Scientist: This site mixes exposed greasy side chains with arginines and lysines, so a binder has both oil and charge to deal with. The target is a chalcone isomerase domain-containing protein from Alphaproteobacteria.

Its sequence is: MVKFSLRVLTILILTFLGSNATAQTAMIEKFVPEAALVGEARFKVLLFPVYDASLYAPNGNYKKSGPLVLVLNYISDLKKDRIVSTTVKTFKRREMGSSSDIKNWRKIMGEHFSDVQKGDRIMIAFPDTQTVVFSTNGSDPTYVADERFSIAFRDLWLGENIRNKGFQNKLLGLK

The starting minibinder is: DDEYIISVKGMTADEVAEAIIKVLKENNLPMYSEEFIRKAAKYAKKIAAKYPEDDLDIIINAKGSLFLSDDFSDEDDE

Structure prediction before any mutation:
């Protein structure tokens, strides 16, 4: 049976066009079997692009608790401490955890995030509901084993309380 | 160089725009058109009014790009 969709074929062609793209594809497939693109969206703040996000899931089919990978291709430079502090504010504003949770999550992000520059590619994989995997520019991955963090961190992009629904819809392939 | 921080609370959109212009000039960063800067300032005030419990800052990075201190993303059709 040919289940090979045009979207899956297009993604495979693009991922074999260069060595950096090939290395990134191999890393994505390590954490999401039969990984295919769900959607892409540009994240902007004050009219400035910050990154392009690409969401991958098995066969391109997003499921809320299913395995997925986000690839963030940064367009702007950001300091780690700014990324961490902004994310902490978001966790608080969206009431995504207790004060104790957020204190723990700040520590986790401080240990796994780095400064980003234009052109950096950050892979964030959620192979299950208990694990987050980080890789910068195809580096050896680092792992977080924390279910509450995994759920909250995933929900930053994919949760119901996101302010920019248009961004989320594009990321989910709905527009 | 480090980031530059402009608090939005308690300022008019015009005051925010003038603060942005001052930071860009004083630090020899790229100067955007006054129209663009005022548009960004108005947007920041719009977000601050929509979420008054948040302490919103504008962040200017070492290359002069403008961000917010929260994950308030824009969309092209907004």

How do they meet?

Colleague: The structures and outcomes are all predictions, with no measured affinity behind them. The binder's second helix and nearby strands cover the target's Leu46, Leu47 and Phe48 loop, while its acidic residues meet the target's Arg82, Arg93, Arg163 and Lys170. Each variant is compared with the parent, the best design so far.

Scientist: In the binder, are Ile5→Val and Glu75→Asp likely to strengthen binding?

Colleague: No, they are probably neutral, so the parent stays. Position 5, in the first strand, only grazes the target's Arg82 either way. In the tail, the shorter Asp75 loses the salt bridge to the target's Lys170, which suggests that bridge is dispensable here.

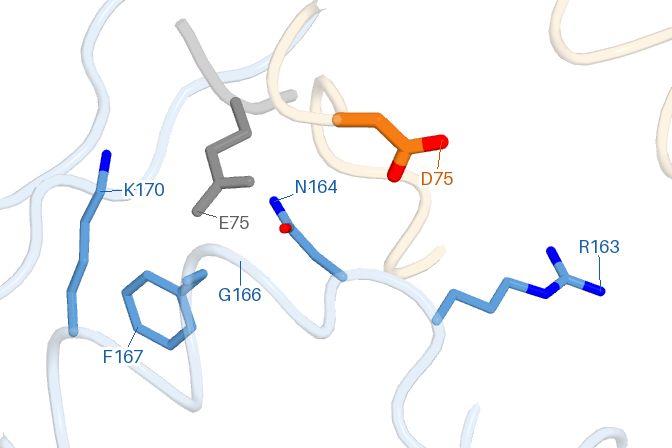
Glu75→Asp near the target's Asn164 and Lys170, with old side chains gray, new ones orange and target residues blue in the close-ups. Only one of the repeated predictions is pictured each time, with dashes for its possible hydrogen bonds; only those that persist from model to model count as bonds in the text.

Scientist: Take Ile5→Trp with Phe67→Tyr. Does binding drop?

Colleague: Yes, it is predicted to drop, and the variant cannot be placed reliably. The parent's Phe67, in the third strand, rests on the target's Val50, Ser76 and Leu78. An added hydroxyl may be costly to bury there, but the bulky tryptophan could also be responsible.

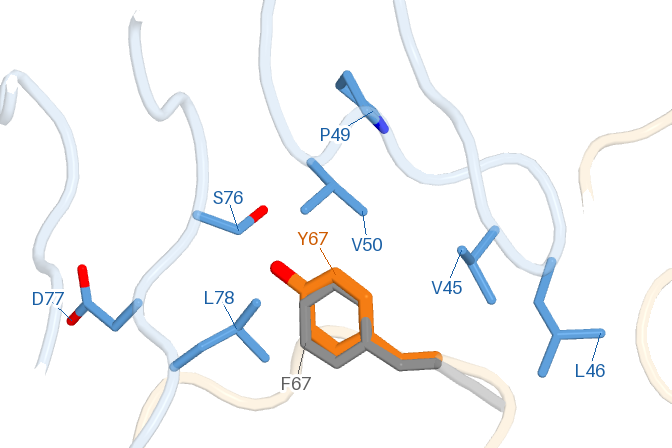
Phe67→Tyr, overlaid on the parent's pose, near the target's Val50, Ser76 and Leu78.

Scientist: What do Tyr32→Phe and Asn61→Arg do to affinity?

Colleague: Predicted affinity falls sharply, with no dependable pose. The parent's Tyr32 lies against the target's Phe48, and Asn61, in the second strand, hydrogen-bonds to the backbone of the target's Asp77. A long arginine might forfeit that bond and bring positive charge near the target's Lys79 and Arg82, though neither change is tested alone.

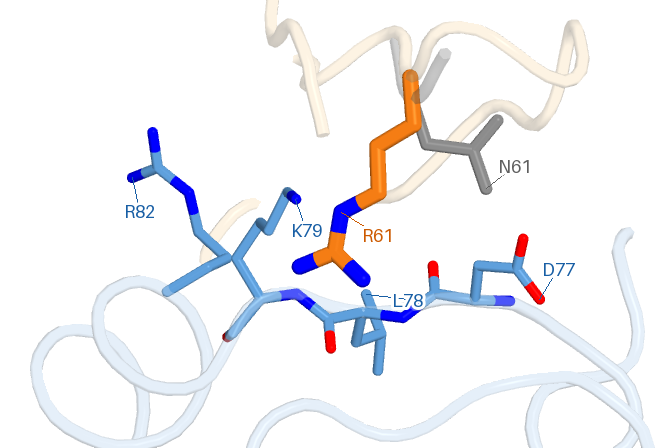
Asn61→Arg, overlaid on the parent's pose, near the target's Asp77, Lys79 and Arg82.

Scientist: Would Ala44→Trp and Glu78→Thr strengthen binding?

Colleague: No, they probably weaken it, and the pose becomes uncertain. Glu78, at the binder's tip, has no steady contact. Ala44, in the second helix, just reaches the target's Leu46, and there may be too little room for an indole ring.

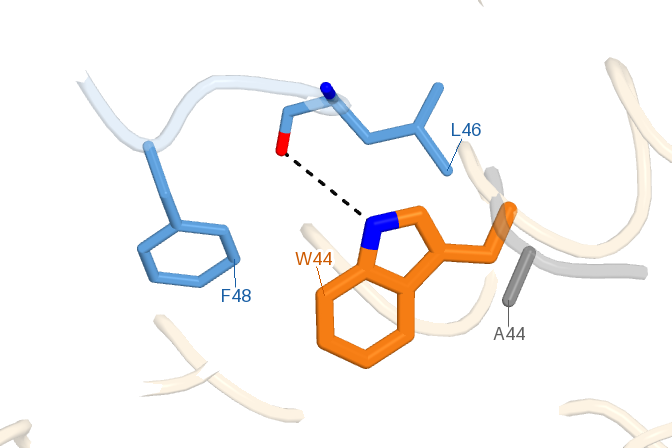
Ala44→Trp beside the target's Leu46 and Phe48.

Scientist: With Ala44→Leu, Asp54→Glu and Ser69→Arg, does binding fall?

Colleague: Yes, predicted binding falls, again without a trustworthy pose. In the parent's loops, Asp54 pairs with the target's Arg93 and Arg163, and Ser69 hydrogen-bonds to its Lys89. Arginine could repel that lysine, glutamate could misplace the charge, or leucine could crowd the helix.

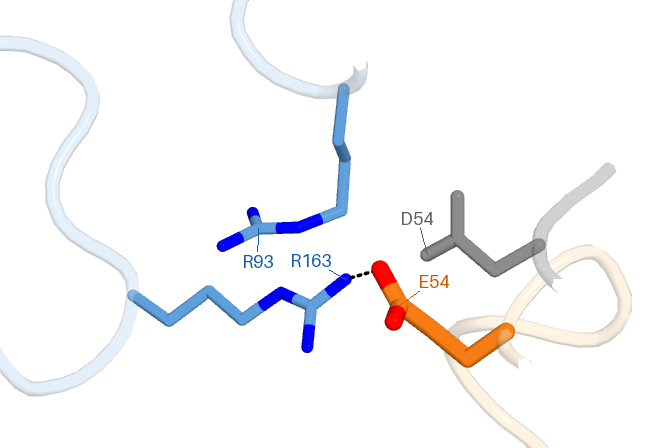
Asp54→Glu near the target's Arg93 and Arg163.

Scientist: How do Leu24→Ile, Ser65→Val and Asp71→Asn affect affinity?

Colleague: Computed affinity increases, and all three carry forward. Position 24, in the first helix, makes no steady target contact. Val65 keeps serine's contact with the target's Phe48 and adds its Ser76, and valine generally suits strands. Asn71 gives up a hydrogen bond to the target's Thr90 and a salt bridge to Arg93, settling against Thr86. That charge seems expendable, but no single change can take the credit.

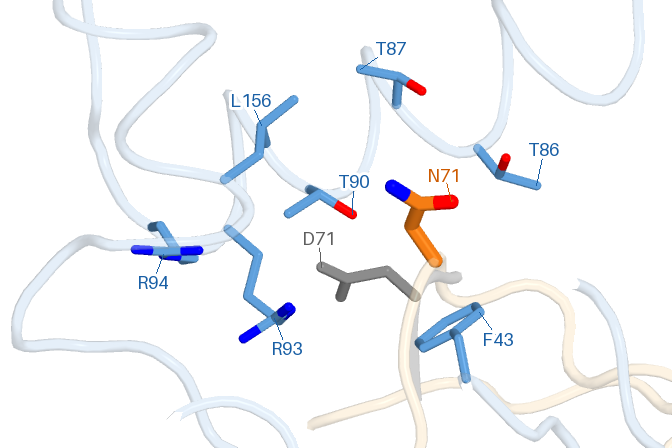
Asp71→Asn near the target's Thr86, Thr90 and Arg93.

Scientist: Are Phe36→Leu and Tyr43→Ile likely to tighten binding?

Colleague: No, the expected effect is neutral, and neither is kept. Both sit in the second helix. Leu36 still touches the target's Leu47 and Phe48, and Ile43 still touches its Leu46 and Leu47. Aliphatic side chains apparently cover this greasy loop about as well as rings do.

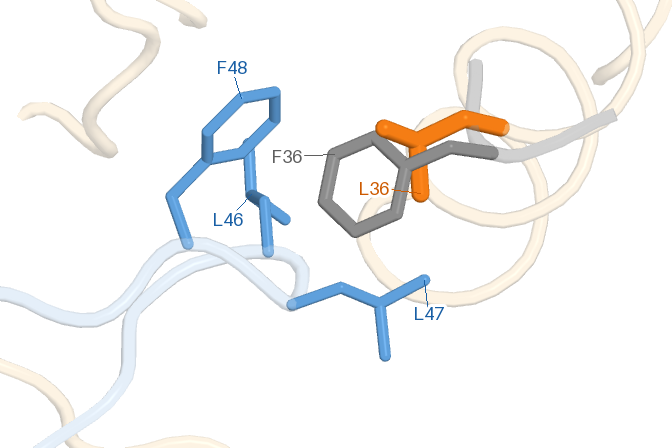
Phe36→Leu against the target's Leu46, Leu47 and Phe48.

Scientist: Judge Asp1→Ser with Tyr43→Leu. Does binding drop?

Colleague: Yes, it drops in the model. Leu43 retains both of tyrosine's partners, the target's Leu46 and Leu47. Ser1 loses aspartate's faint contact with the target's Lys79. Removing a negative charge near a lysine might matter, but these contacts explain little.

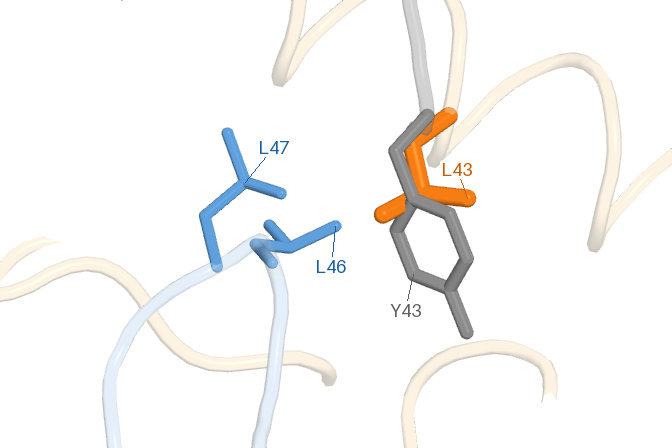
Tyr43→Leu beside the target's Leu46 and Leu47.

Scientist: What is the effect of Phe67→Tyr with Asp77→Glu?

Colleague: Predicted affinity plunges, and no reliable pose emerges. In this parent, Phe67 lies against the target's Val45, Leu78 and Arg82, while the binder's Asp77 pairs with the target's Lys170. Both variants containing Tyr67 lose ground, which casts suspicion on the hydroxyl, although each carries another change.

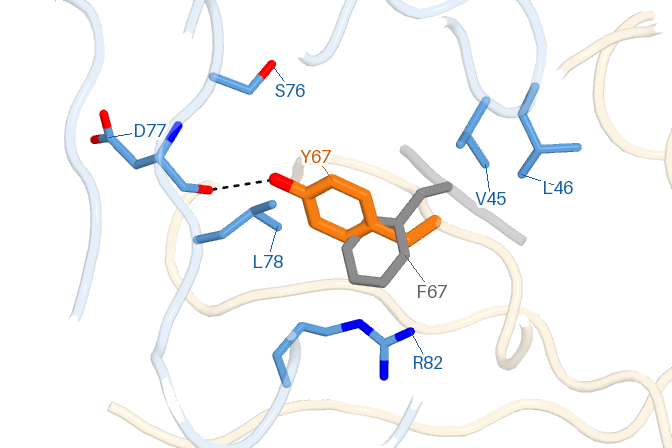
Phe67→Tyr among the target's Val45, Leu78 and Arg82.

Scientist: Might Phe36→Leu and Ala49→Lys strengthen binding?

Colleague: Yes, likely, and this becomes the parent. Leu36 keeps the target's Phe48 but lets go of Leu47, and Lys49, in the same helix, has no steady target contact. Elsewhere, the binder's Phe72 gains a backbone hydrogen bond to the target's Arg93. Leu36 also appears in a neutral variant, and the local contacts don't account for this gain.

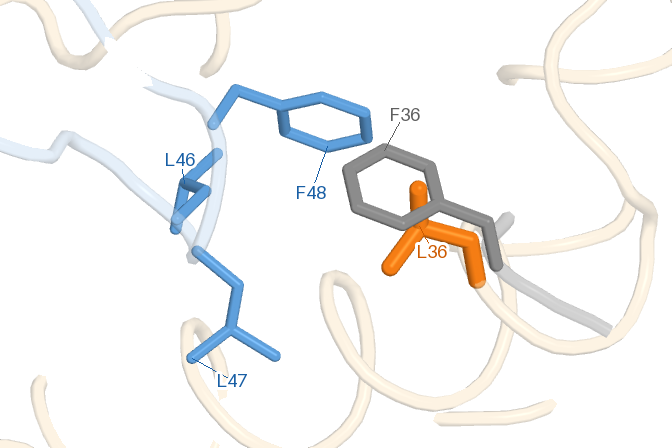
Phe36→Leu near the target's Leu47 and Phe48.

Scientist: Does binding drop with Tyr32→Lys, Asn71→Asp and Phe72→Gly?

Colleague: Yes, it is expected to drop. Lys32 still touches the target's Phe48, but Asp71 loses asparagine's hydrogen bonds to its Thr86 and Thr87. The parent's Phe72 nestles among the target's Phe43, Thr90, Leu156 and Trp157, and glycine leaves that largely hydrophobic pocket unfilled. That is a plausible cause, though not an isolated one.

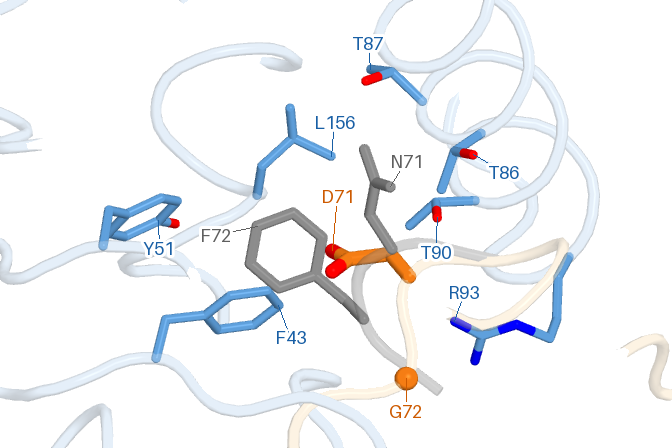
Asn71→Asp and Phe72→Gly near the target's Phe43, Thr86, Thr90 and Leu156.

Scientist: Evaluate Tyr43→Leu together with Glu75→Asp.

Colleague: Modelled affinity decreases. Leu43 touches the target's Leu46 and Leu47, where this parent's tyrosine touches only Leu46. However, Asp75 loses the backbone hydrogen bond to the target's Asn164, and the binder's Phe72 loses its bond to the target's Arg93. A looser tail may outweigh the added packing.

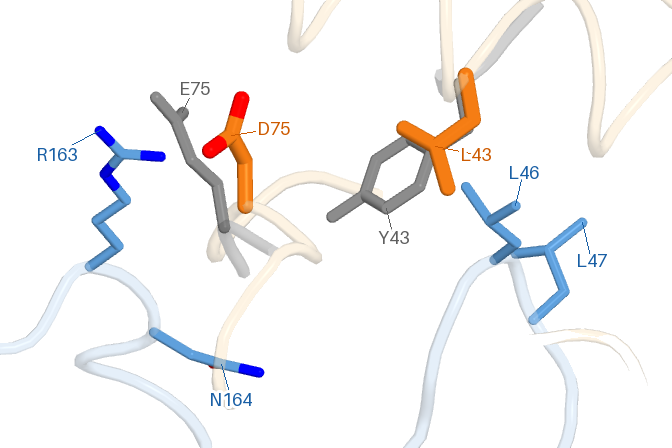
Tyr43→Leu and Glu75→Asp with the target's Leu46, Leu47, Arg163 and Asn164.

Scientist: Are Glu3→Tyr, Val65→Gln and Asn71→His likely to help binding?

Colleague: No, they probably weaken it greatly, despite making new contacts. Tyr3 reaches the target's Lys79, Gln65 bonds to the backbone of its Asp77, and His71 touches its Phe43, Leu78 and Thr86. But Glu3's salt bridge to the target's Arg82 disappears, and the binder's Phe67 shifts off the target's Val45 and Arg82. The new contacts may be poor substitutes for the old.

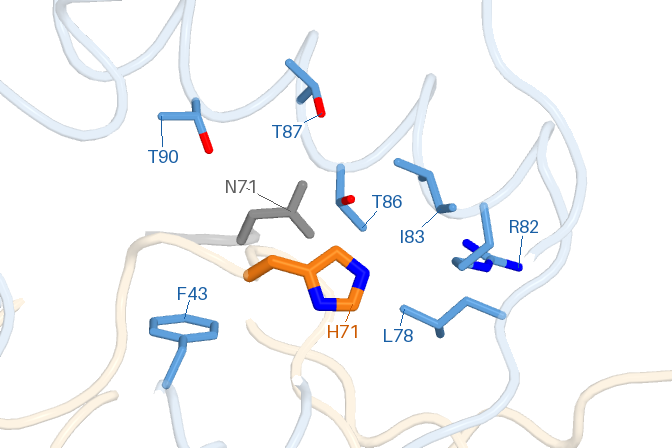
Asn71→His among the target's Phe43, Leu78 and Thr86.

Scientist: Consider Asp1→Ser with Glu75→Asp. Is there a drop in binding?

Colleague: Yes, a steep one is predicted. Ser1 cannot keep this parent's salt bridge to the target's Lys79, and Asp75 again loses the bond to its Asn164. The binder's Ser69 and Asp70 also lose hydrogen bonds to the target's Lys89 and Thr90. Since Asp75 is tolerated in an earlier variant, its cost may depend on the surrounding sequence.

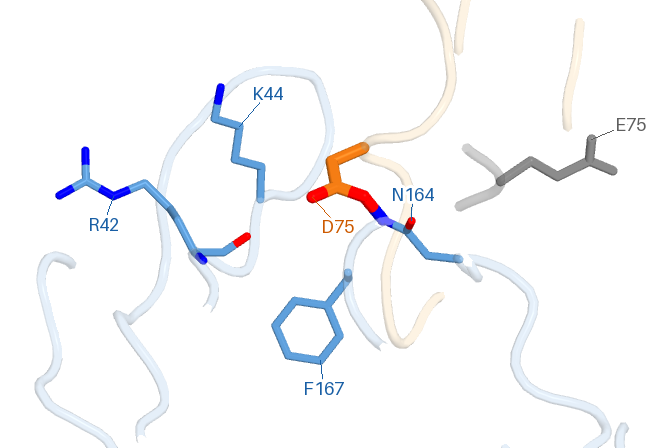
Glu75→Asp, with the parent overlaid on the variant's pose, near the target's Lys44, Asn164 and Phe167.

Scientist: How does affinity respond to Tyr43→Trp, Leu66→Gln and Phe72→Ile?

Colleague: Computed affinity falls a long way, leaving no credible pose. Three hydrophobic contacts are altered together. Tryptophan adds bulk by the target's Leu46, glutamine puts a polar group against its Phe48, and isoleucine replaces the flat ring by its Phe43 and Trp157. Any of them could be at fault.

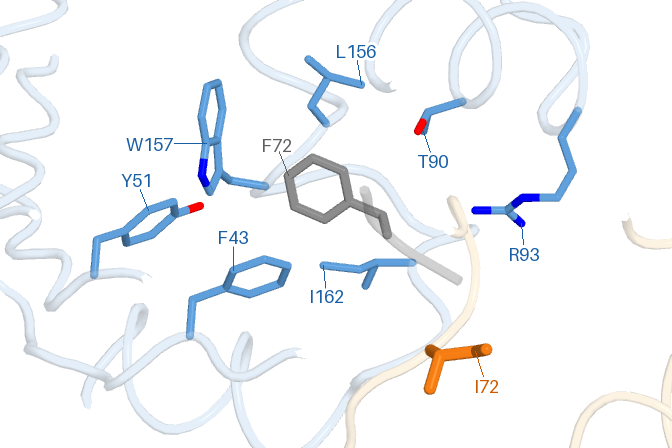
Phe72→Ile, overlaid on the parent's pose, among the target's Phe43, Thr90, Leu156 and Trp157.

Scientist: Should Ala44→Val and Leu66→Ile strengthen binding?

Colleague: Yes, likely, and both enter the parent. Val44 packs against the target's Leu46, which alanine only brushes. Ile66 preserves the contact with the target's Phe48, and its branched shape suits a strand. Given the tryptophan and leucine variants, position 44 may have room for only modest growth, though every comparison involves other changes.

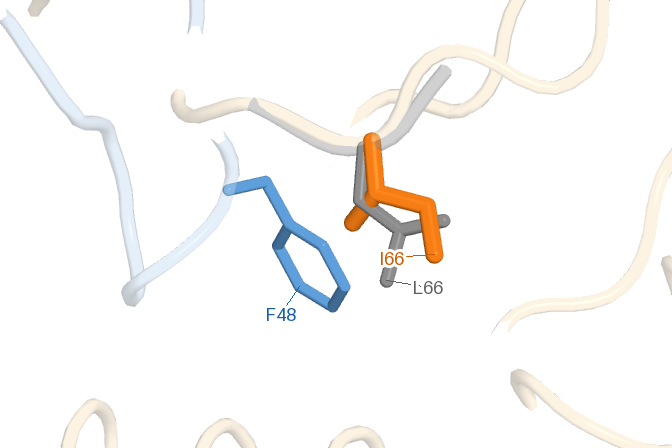
Leu66→Ile against the target's Phe48.

Scientist: Judge Asp2→Lys with Tyr43→Leu. Does binding fall?

Colleague: No, predicted binding climbs, and both are carried forward. Position 2 has no steady target contact either way, and Leu43 covers the target's Leu46 and Leu47 as tyrosine does. The binder's Asn71 even loses its hold on the target's Thr86, so contacts don't explain the gain. The earlier losses with Leu43 may come from its companions, Ser1 and Asp75.

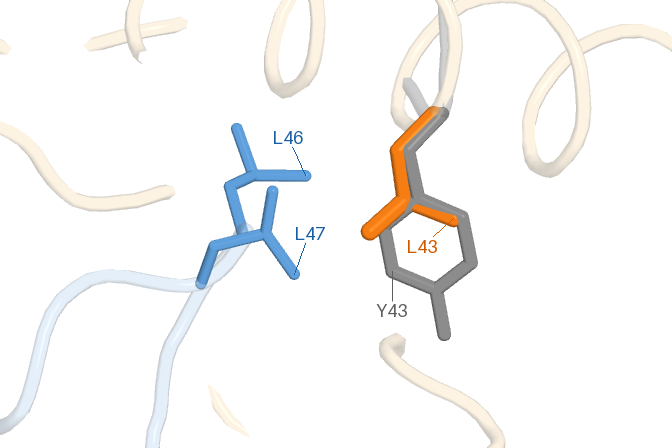
Tyr43→Leu against the target's Leu46 and Leu47.

Scientist: What effect do Ile47→Leu and Ile66→Pro have on affinity?

Colleague: A large decrease is predicted. Leu47, in the binder's second helix, loses slight contacts with the target's Leu46 and Arg163. Pro66 still touches the target's Phe48, but proline lacks a backbone NH and may distort the strand. Consistent with that, the binder's Ala40 and Ile58 come away from the target's Phe48 and Leu46, respectively.

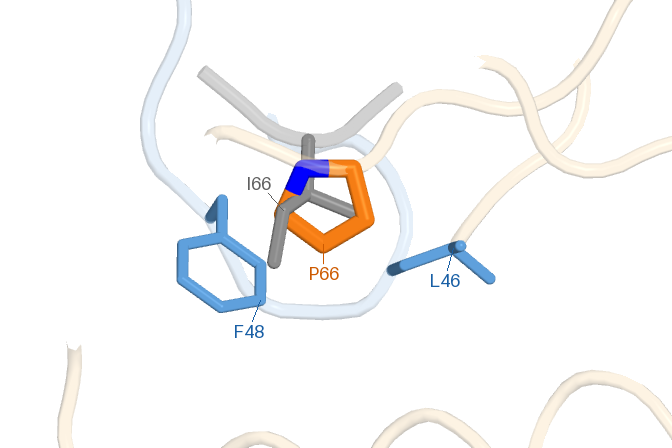
Ile66→Pro near the target's Leu46 and Phe48.

Scientist: Which design is best overall?

Colleague: The one that gains Lys2 and Leu43, on top of Ile24, Leu36, Val44, Lys49, Val65, Ile66 and Asn71. It is predicted to bind far better than the starting design, with a confidently modelled interface.

Its sequence is: DKEYIISVKGMTADEVAEAIIKVIKENNLPMYSEELIRKAAKLVKKIAKKYPEDDLDIIINAKGVIFLSDNFSDEDDE

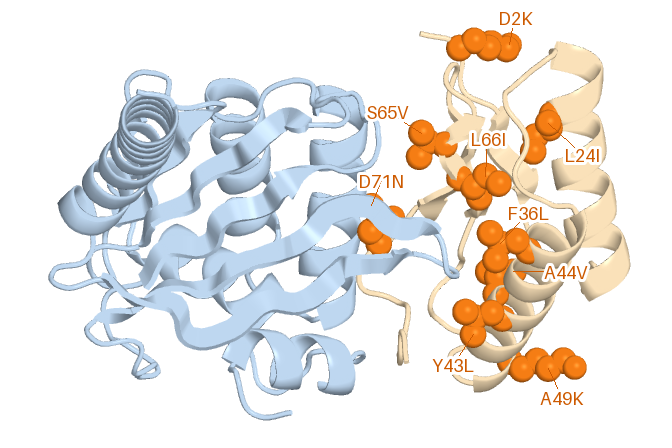
The final complex, with the target pale blue, the binder pale orange and side chains that differ from the start as orange spheres.

Scientist: So what does this target want from a binder?

Colleague: The predictions favor a close hydrophobic cover for the target's Leu46, Leu47 and Phe48, supplied by the binder's Tyr32, Leu36, Ala40, Leu43, Val44, Ile58, Ile66 and Leu68. They favor keeping phenylalanine at binder position 67, against the target's Leu78 and Arg82, and at 72, in the pocket lined by its Phe43, Leu156 and Trp157.

Around those, the binder's Asp1, Glu3, Asp54 and Asp70 pair with the target's Lys79, Arg82, Arg163 and Arg93, respectively. Small polar side chains, the binder's Asn61 and Ser69, bond to the target's Asp77 backbone and Lys89.

Because the changes come in groups, the warnings are inferences. The predictions lean against large residues at binder position 44, glutamine or proline at 66, tyrosine at 67, losing the ring at 72, arginine at 61 or 69, and removing the acids at 1 and 3.